Fitting a nanobody to holo-[acyl-carrier-protein] synthase

The chemical problem at this site on holo-[acyl-carrier-protein] synthase from Streptomycetaceae is that greasy and charged groups sit side by side. Its helices and loops offer aromatic and aliphatic surface to bury, but covering that surface can strip water from neighbouring acids and bases, which then need new partners. Every structure and outcome here is a model prediction, and experiments might show otherwise.

Target sequence: MNQPLIGVDLVPLSRVDELLDPGIGPLLRKYLSPEELTVSRTPDGAPDQSRIAGRLAAKEAVFKLLGAVGRPVPWQGIEVLRGPGGRPGIRLSGRAAELARAAGLGPIDVSISHDAGFAIAVATSSSARSAPSLPAPSHPATSPDHSTSQQSATPKGMP

Starting nanobody: QVQLQESGGGLVQPGGSLRLSCAASGLNIGFNFISWYRQAPGKERELVATTTPFTTMGQYADSVKGRFTISRDNAKNTVSLQMNSLKPEDTAVYYCNLARFDSDEDEEYWGQGTQVTVSS

Predicted starting complex, target first:
């Protein structure tokens, strides 16, 4: 029996304002890939606070599935992209993909909602590993496993 | 140069509270992973609490969940650990750890530690 896994996180929209300060603009590019930035704009081309907060919440929720508490992951390695029908989809690369393989995660789904000045994201997956006990990181495994991330790609995160 | 300075440790009776603080210089904490670790005599250093760049919600070791709260104050460039309902088992040196998320390598910075002693 596969074990269901759930990660949840909230990001205040006001946190995004701190990242959109002109003197901090380059920092947002460290969190979001170019593809993510393209889809996080208003029709006028300005940064869309709500979409950015949603993507950050989704990245945090997915990070919780990876079991990597206390271990940094470059956030561009957890991409929140537009999937079929406009639904968010997750693409993992680099260290995030390695951790997902080590954790035995199946496909990751996310849902994002906004209310009361927050973005909330729920991330789900299934794992052949045992039911989640919350997290002592079991290890930052380097064990190979395949990821559904596919690569036409630019290398991301790491040399 | 990144430097981390812990403060707020001390001697406290079981059931008491302490608030640890970690002041950072040389780097903006709002964009990094910040954690508290502790090391009791004769034991390995263990993770206590962590916070991530985008959220105010912390993550905690099971042994402290519900009793400890990590928080950050970006304006003061500090991270705090509020420790309530302290037990003798919480006696340890507590370390602040900053891990950079934008490094090509894993880079970590450690404070020198602050002693917490829970004893009658």
């Amino acid at each position: 029996m596969n074990q269901p896994l759930i990660g949840v996180d909230l990001v205040p929209l006001s946190r995004v304002d701190e990242l959109l300060d002109p003197g901090i603009g380059p920092l947002l590019r460290k969190y979001l890939s170019p593809e993510e930035l393209t889809v996080s704009r208003t029709p006028d081309g300005a940064p869309d606070q709500s979409r950015i907060a949603g993507r950050l919440a989704a990245k945090e929720a997915v990070f919780k599935l990876l079991g990597a508490v206390g271990r940094p992951v470059p956030w561009q390695g957890i991409e929140v992209l537009r999937g079929p029908g406009g639904r968010p989809g997750i693409r993992l690369s680099g260290r995030a993909a390695e951790l997902a393989r080590a954790a035995g995660l199946g496909p990751i789904d996310v849902s994002i909602s906004h209310d009361a000045g927050f973005a909330i994201a729920v991330a789900t997956s299934s794992s052949a590993r045992s039911a989640p006990s919350l997290p002592a990181p079991s290890h930052p495994a380097t064990s190979p496993d395949h990821s559904t991330s596919q690569q036409s790609a630019t290398p991301k995160g790491m040399p | 140069q990144v430097q981390l300075q812990e403060s707020g440790g001390g001697l406290v009776q079981p059931g008491g509270s302490l608030r640890l603080s970690c002041a950072a210089s040389g780097l903006n904490i709002g964009f990094n992973f910040i954690s508290w670790y502790r090391q009791a005599p004769g034991k390995e250093r263990e993770l206590v609490a962590t916070t991530t760049p985008f959220t105010t919600m912390g993550q905690y070791a099971d042994s402290v969940k519900g009793r400890f709260t990590i928080s950050r104050d970006n304006a003061k460039n500090t991270v705090s650990l509020q420790m309530n309902s302290l037990k003798p088992e919480d006696t340890a040196v507590y370390y602040c750890n900053l891990a950079r998320f934008d490094s090509d390598e894993d880079e970590e910075y450690w404070g020198q530690g602050t002693q917490v002693t829970v004893s009658s």

Numbering is sequential along each chain, not an antibody scheme. Each mutant is made from, and compared with, the best design so far, called the parent.

Mutant 1. Thr50Ser/Phe54His/Phe101Trp behaves in the prediction as a severely compromised binder. In the parent, CDR2 residue Thr50 rests on target Val69, Phe54 sits among target Tyr31, Leu56, Glu60 and Trp75, and CDR3 residue Phe101 lies against target Lys30 and Tyr31. The mutant cannot be placed reliably. A polar histidine in a largely hydrophobic pocket is a plausible cause, but the edits cannot be separated.

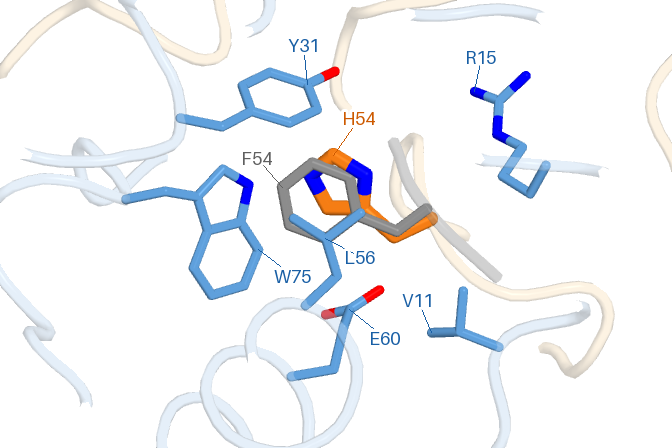
Phe54His with target Tyr31, Leu56, Glu60 and Trp75, showing the old side chain in gray, the new one in orange and target residues in blue. These views use one predicted model apiece and draw its polar contacts as dashes; some don't hold up in repeat predictions, and the text doesn't count them.

Mutant 2. Thr55Ser/Glu108Ser: predicted binding improves over the parent. In CDR2, Ser55 keeps the hydrogen bond to target Asp9, drops the one to the target Leu10 backbone, and bonds through its own backbone to target Glu60. CDR3 position 108 has no lasting contact before or after, although nearby Asp104 now meets target Pro74 and Asp106 pairs with target Arg95. Either loop could supply the gain, and both edits carry forward.

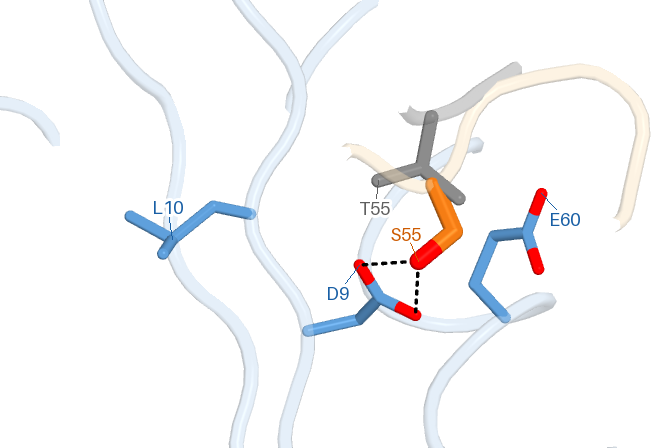
Thr55Ser with target Asp9, Leu10 and Glu60.

Mutant 3. Next is Ser35Asp, and the result is a far looser predicted binder than the parent. Ser35 of CDR1 only grazes target Gly70, and the mutant has no trustworthy binding geometry. The likely cost is a carboxylate partly shielded from water without a compensating partner.

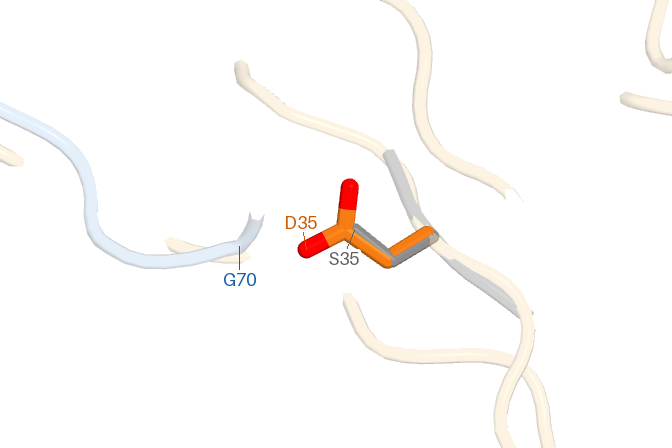
Ser35Asp near target Gly70, with the mutant laid onto the parent's pose.

Mutant 4. Engineered into the parent, Phe54Tyr greatly loosens predicted binding. The parent's ring is surrounded by target Arg15, Leu19, Tyr31, Leu56 and Glu60, while the mutant's placement is uncertain. Only a hydroxyl has been added, which suggests that the pocket lacks either room or a suitable partner at the ring's tip.

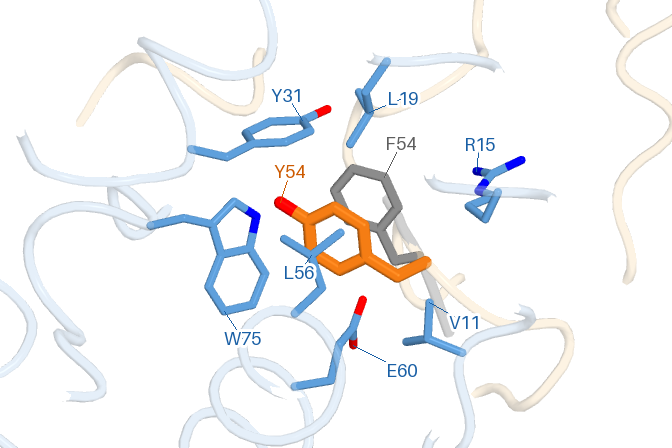
Phe54Tyr among target Arg15, Leu19, Tyr31, Leu56 and Glu60.

Mutant 5. Pro53Lys leaves the nanobody a much weaker binder in the model. Pro53 lies against target Tyr31 and Trp75 while its backbone accepts a hydrogen bond from target Arg15. No dependable complex emerges with lysine, which may both relax the CDR2 turn and bring a positive charge near that arginine.

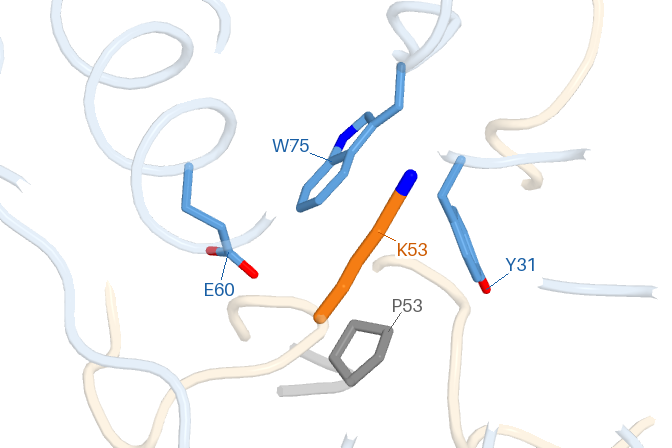
Pro53Lys with target Tyr31, Glu60 and Trp75.

Mutant 6. With Phe33Tyr/Phe54Ile/Ala99Thr in place, the target is predicted to be engaged worse than by the parent. Tyr33 in CDR1 stays on target Phe63 and Pro72 and adds hydrogen bonds to target Trp75 and the Val73 backbone. Ile54 still occupies the pocket, reaching target Val11 and Trp75 but losing Leu19 and Glu60. Thr99 touches target Pro72 as alanine does. The missing ring at 54 may outweigh the new bonds, though this combination cannot establish that.

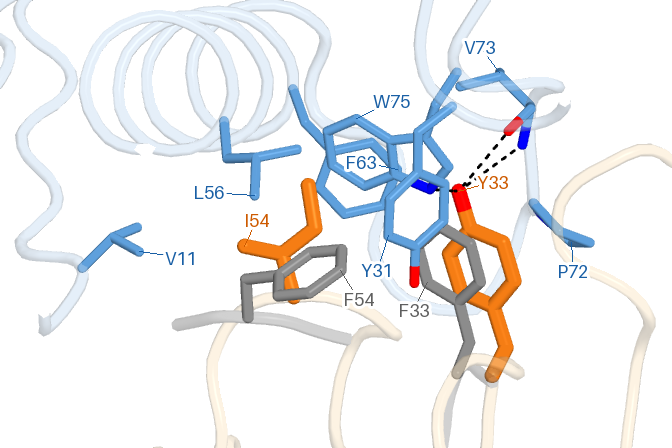
Phe54Ile and Phe33Tyr with target Tyr31, Leu56, Phe63, Val73 and Trp75.

Mutant 7. Thr52Arg is modelled as a badly compromised binder. The parent's threonine hydrogen-bonds to target Glu60 and leans on Phe63. Arginine could in principle pair with that glutamate, but no convincing docked arrangement results. It is probably too long for this space.

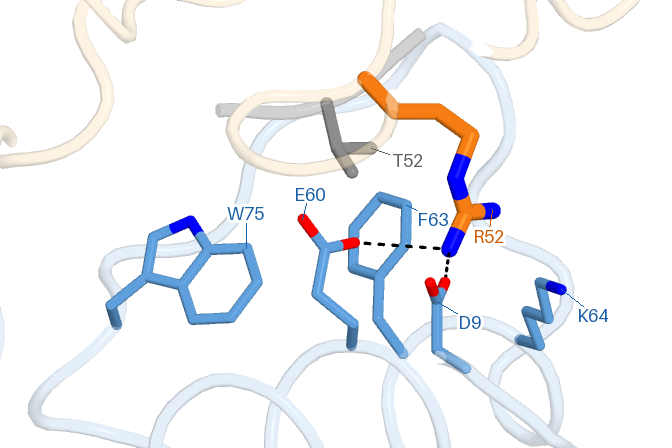
Thr52Arg with target Asp9, Glu60, Phe63 and Lys64.

Mutant 8. Ser55Glu: computed binding deteriorates versus the parent. Glutamate gains a salt bridge to target Lys64, but gives up the hydrogen bond to target Asp9 and puts its charge near target Glu60. The new ion pair apparently does not repay those costs, so a small neutral hydroxyl seems better suited between the two acids.

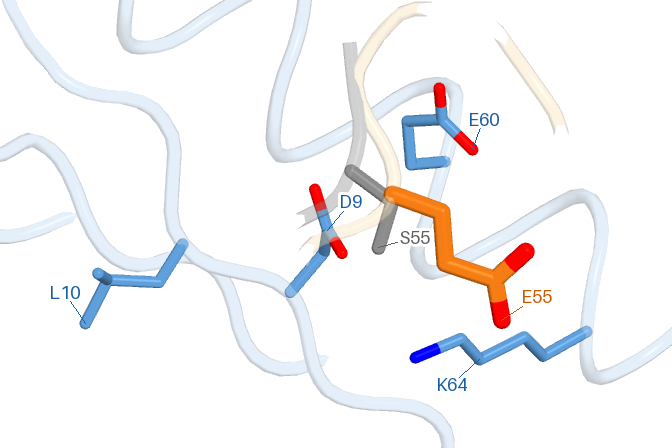
Ser55Glu with target Asp9, Glu60 and Lys64.

Mutant 9. Thr52Ser/Pro53Leu/Ala99Thr is under evaluation here, and it gives a looser predicted binder than the parent. Ser52 loses threonine's hold on target Glu60 and Phe63. Leu53 still covers target Tyr31 and Trp75, adding a backbone bond to Glu60, and Thr99 stays on target Pro72. The nanobody shifts, separating its Phe31 from target Tyr31 and breaking the Ser55 backbone bond to target Glu60. A reshaped CDR2 may be responsible.

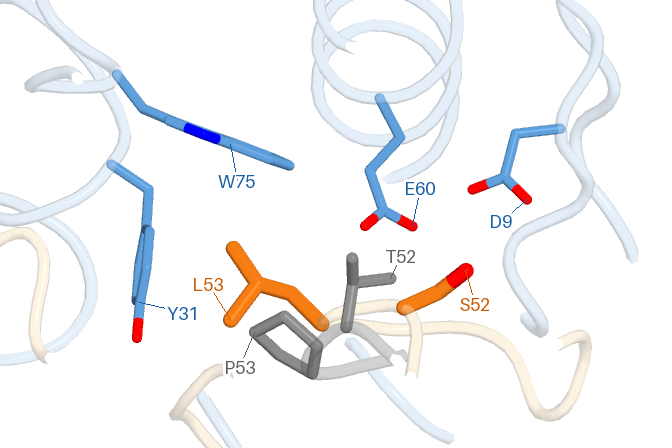
Pro53Leu and Thr52Ser with target Asp9, Tyr31, Glu60 and Trp75, with the parent laid onto the new pose.

Mutant 10. Built into the parent, Met57Ser/Phe101Val/Asp106Ala tightens predicted binding. Val101 leaves target Lys30, keeps Tyr31 and reaches Trp75, with which it also forms a backbone-to-backbone hydrogen bond. Ser57 gives up methionine's contact with target Asp9, and Ala106 loses the salt bridge to target Arg95. The smaller residue at 101 may let the CDR3 main chain approach more closely, although no edit is tested alone. All three carry forward.

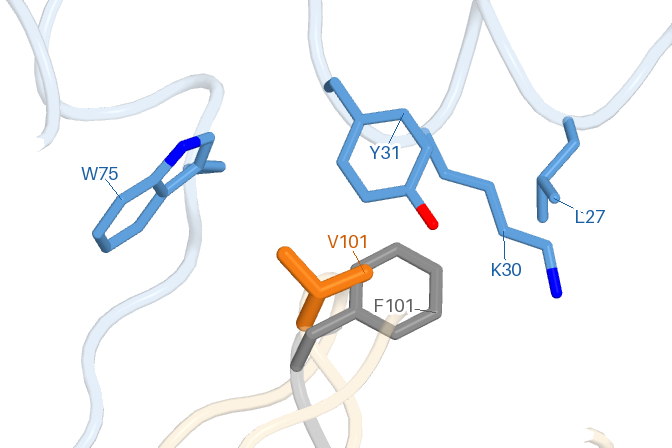
Phe101Val with target Leu27, Lys30, Tyr31 and Trp75.

Mutant 11. Asp102Thr/Asp104Ile/Glu105Phe is expected to leave the nanobody a weaker binder. Two CDR3 salt bridges disappear, from Asp102 to target Lys30 and from Glu105 to target Arg95. Thr102 merely brushes target Pro74, Ile104 and Phe105 find no consistent partner, and Val101 trades its packing on target Trp75 for Pro74. Charge pairing seems to be exchanged for hydrophobic surface that goes unused.

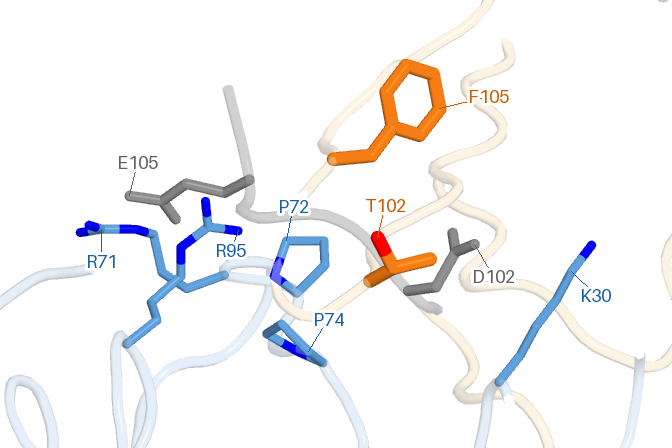
Asp102Thr and Glu105Phe with target Lys30, Pro74 and Arg95.

Mutant 12. With Asp104Thr/Glu105Trp in place, the modelled target is engaged about as well as by the parent. Neither new side chain settles on the target, the bridge to target Arg95 goes, and the pose shifts, with Val101 again moving from target Trp75 to Pro74. The acids at 104 and 105 thus look dispensable, which points tentatively to Asp102 as the important loss in mutant 11. The parent is retained.

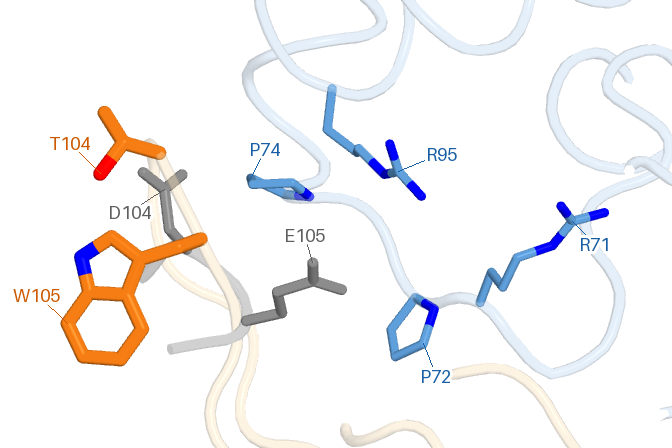
Glu105Trp and Asp104Thr with target Arg71, Pro72, Pro74 and Arg95.

Mutant 13. Phe33Tyr alone behaves as an improved binder in the prediction. The pose adjusts so that the ring keeps target Phe63, exchanges Pro72 and Trp75 for Val69 and Gly70, and hydrogen-bonds to target Glu60, while binder Thr52 loses its own bond to that acid. Tyrosine plausibly suits this spot by combining burial with a partner for the carboxylate. Its hydrogen bonds differ from those in mutant 6, so context matters. This edit carries forward.

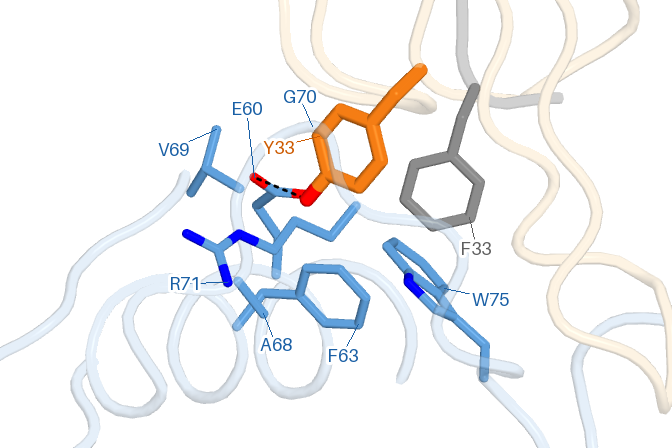
Phe33Tyr with target Glu60, Phe63, Val69 and Gly70.

Mutant 14. Gly30Arg/Phe54Ile/Glu107Ala: predicted binding falls below the parent's. Arg30 only skims target Ile24, and position 107 remains marginal to target Pro72. In a shifted pose, Ile54 keeps target Val11, Leu56 and Trp75 and bonds through its backbone to Arg15, but loses the ring's packing against Arg15, Leu19 and Tyr31. An underfilled pocket is a reasonable suspect.

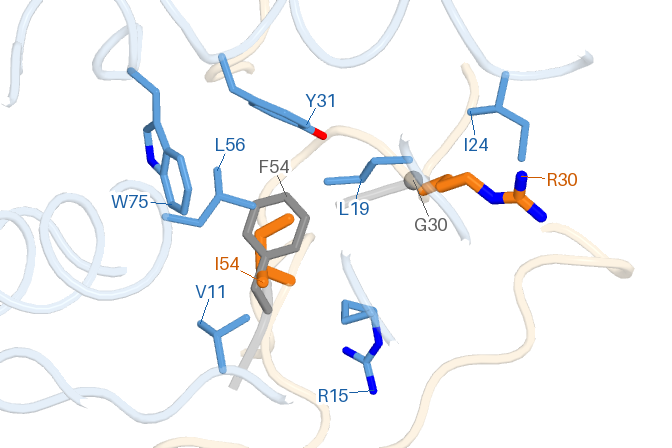
Phe54Ile and Gly30Arg with target Arg15, Leu19, Ile24, Tyr31 and Trp75.

Mutant 15. The candidate is Thr50Asp/Asn97His/Ala106Met, and it is computed to bind far more loosely than the parent. Binder positions 50 and 97 remain in glancing contact with target Val69 and Gly70, respectively. Position 106 moves from target Pro72 to Pro74 and Arg95, and framework Trp110 loses target Gly157. These contacts do not explain so large a drop, though partial burial of Asp50 could contribute.

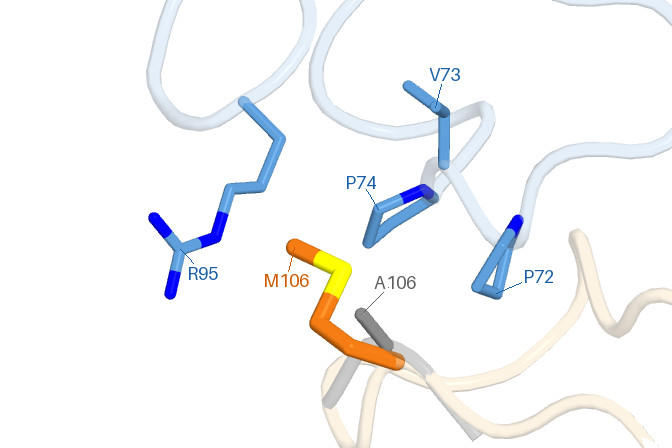
Ala106Met with target Pro72, Val73, Pro74 and Arg95.

Mutant 16. Introduced into the parent, Thr52Gly/Phe54Ile/Asp104Ser loosens modelled binding. Gly52 has no side chain to lay against target Glu60, Ile54 again misses target Leu19 and Tyr31, and Ser104 stays peripheral near target Pro74. The nanobody shifts, and its Val101 also leaves target Tyr31. Lost bulk in CDR2 is the likeliest reading.

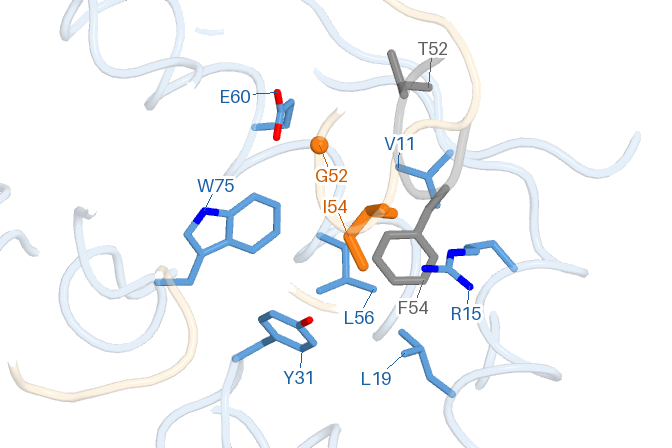
Phe54Ile and Thr52Gly with target Leu19, Tyr31, Leu56 and Glu60.

Mutant 17. Thr52Gly/Phe54Ile/Ala99Thr leaves a weaker predicted binder than the parent. Gly52 scarcely reaches target Glu60, and Ile54 shows the same reduced packing. Thr99 adds target Gly70 to its contacts with Arg71 and Pro72, while binder Tyr33 leaves target Val69 and Gly70 and picks up Trp75. Every mutant containing Ile54 loses ground, which implicates that edit without isolating it.

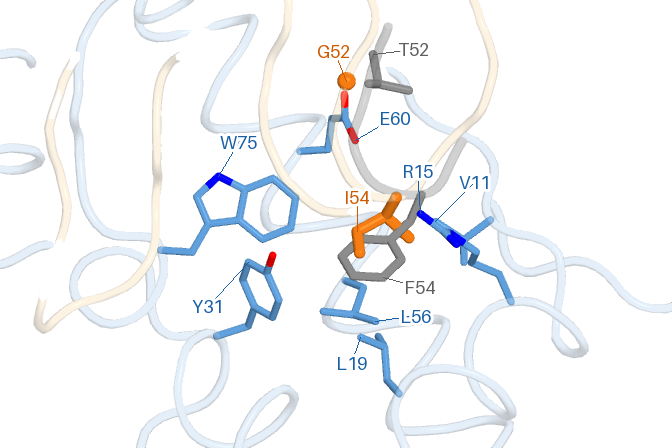
Phe54Ile and Thr52Gly with target Val11, Arg15, Glu60 and Trp75.

The best design overall is mutant 13, which carries Phe33Tyr/Thr55Ser/Met57Ser/Phe101Val/Asp106Ala/Glu108Ser. It is predicted to bind far better than the starting nanobody, through a confidently modelled interface.

Final sequence: QVQLQESGGGLVQPGGSLRLSCAASGLNIGFNYISWYRQAPGKERELVATTTPFSTSGQYADSVKGRFTISRDNAKNTVSLQMNSLKPEDTAVYYCNLARVDSDEAESYWGQGTQVTVSS

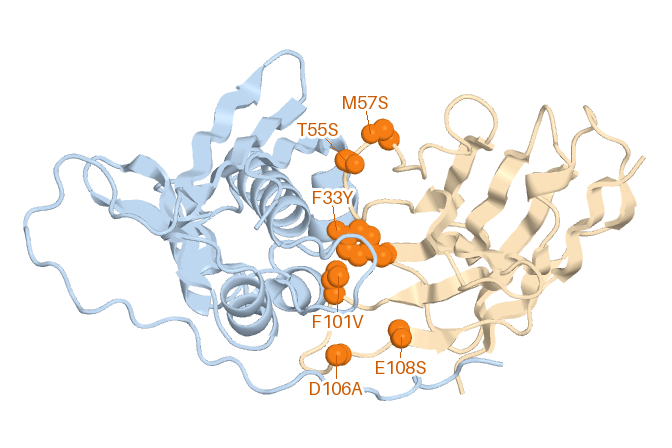
The whole final complex, with the target pale blue, the binder pale orange and side chains that differ from the start as orange spheres.

For this target, the predictions favor a phenylalanine at binder position 54, filling the pocket formed by target Val11, Arg15, Leu19, Tyr31, Leu56 and Trp75. Around it they favor a compact CDR2, with threonine at 52, proline at 53 and a small neutral residue at 55. In CDR1, Phe31 supplies aromatic packing around target Leu19 and Tyr31, while Tyr33 offers a ring to target Phe63 and a hydroxyl to Glu60. In CDR3, the favored combination has valine at 101 against target Trp75, aspartate at 102 beside target Lys30 and Tyr31, and small residues around target Pro72, with more freedom at 104 and 105.

The predictions argue against polar rings or a smaller branched residue at 54, long cations at 52 or 53, and acids at 35, 55 and possibly 50. Extra hydrophobic bulk shows no predicted benefit where it has no target surface to cover.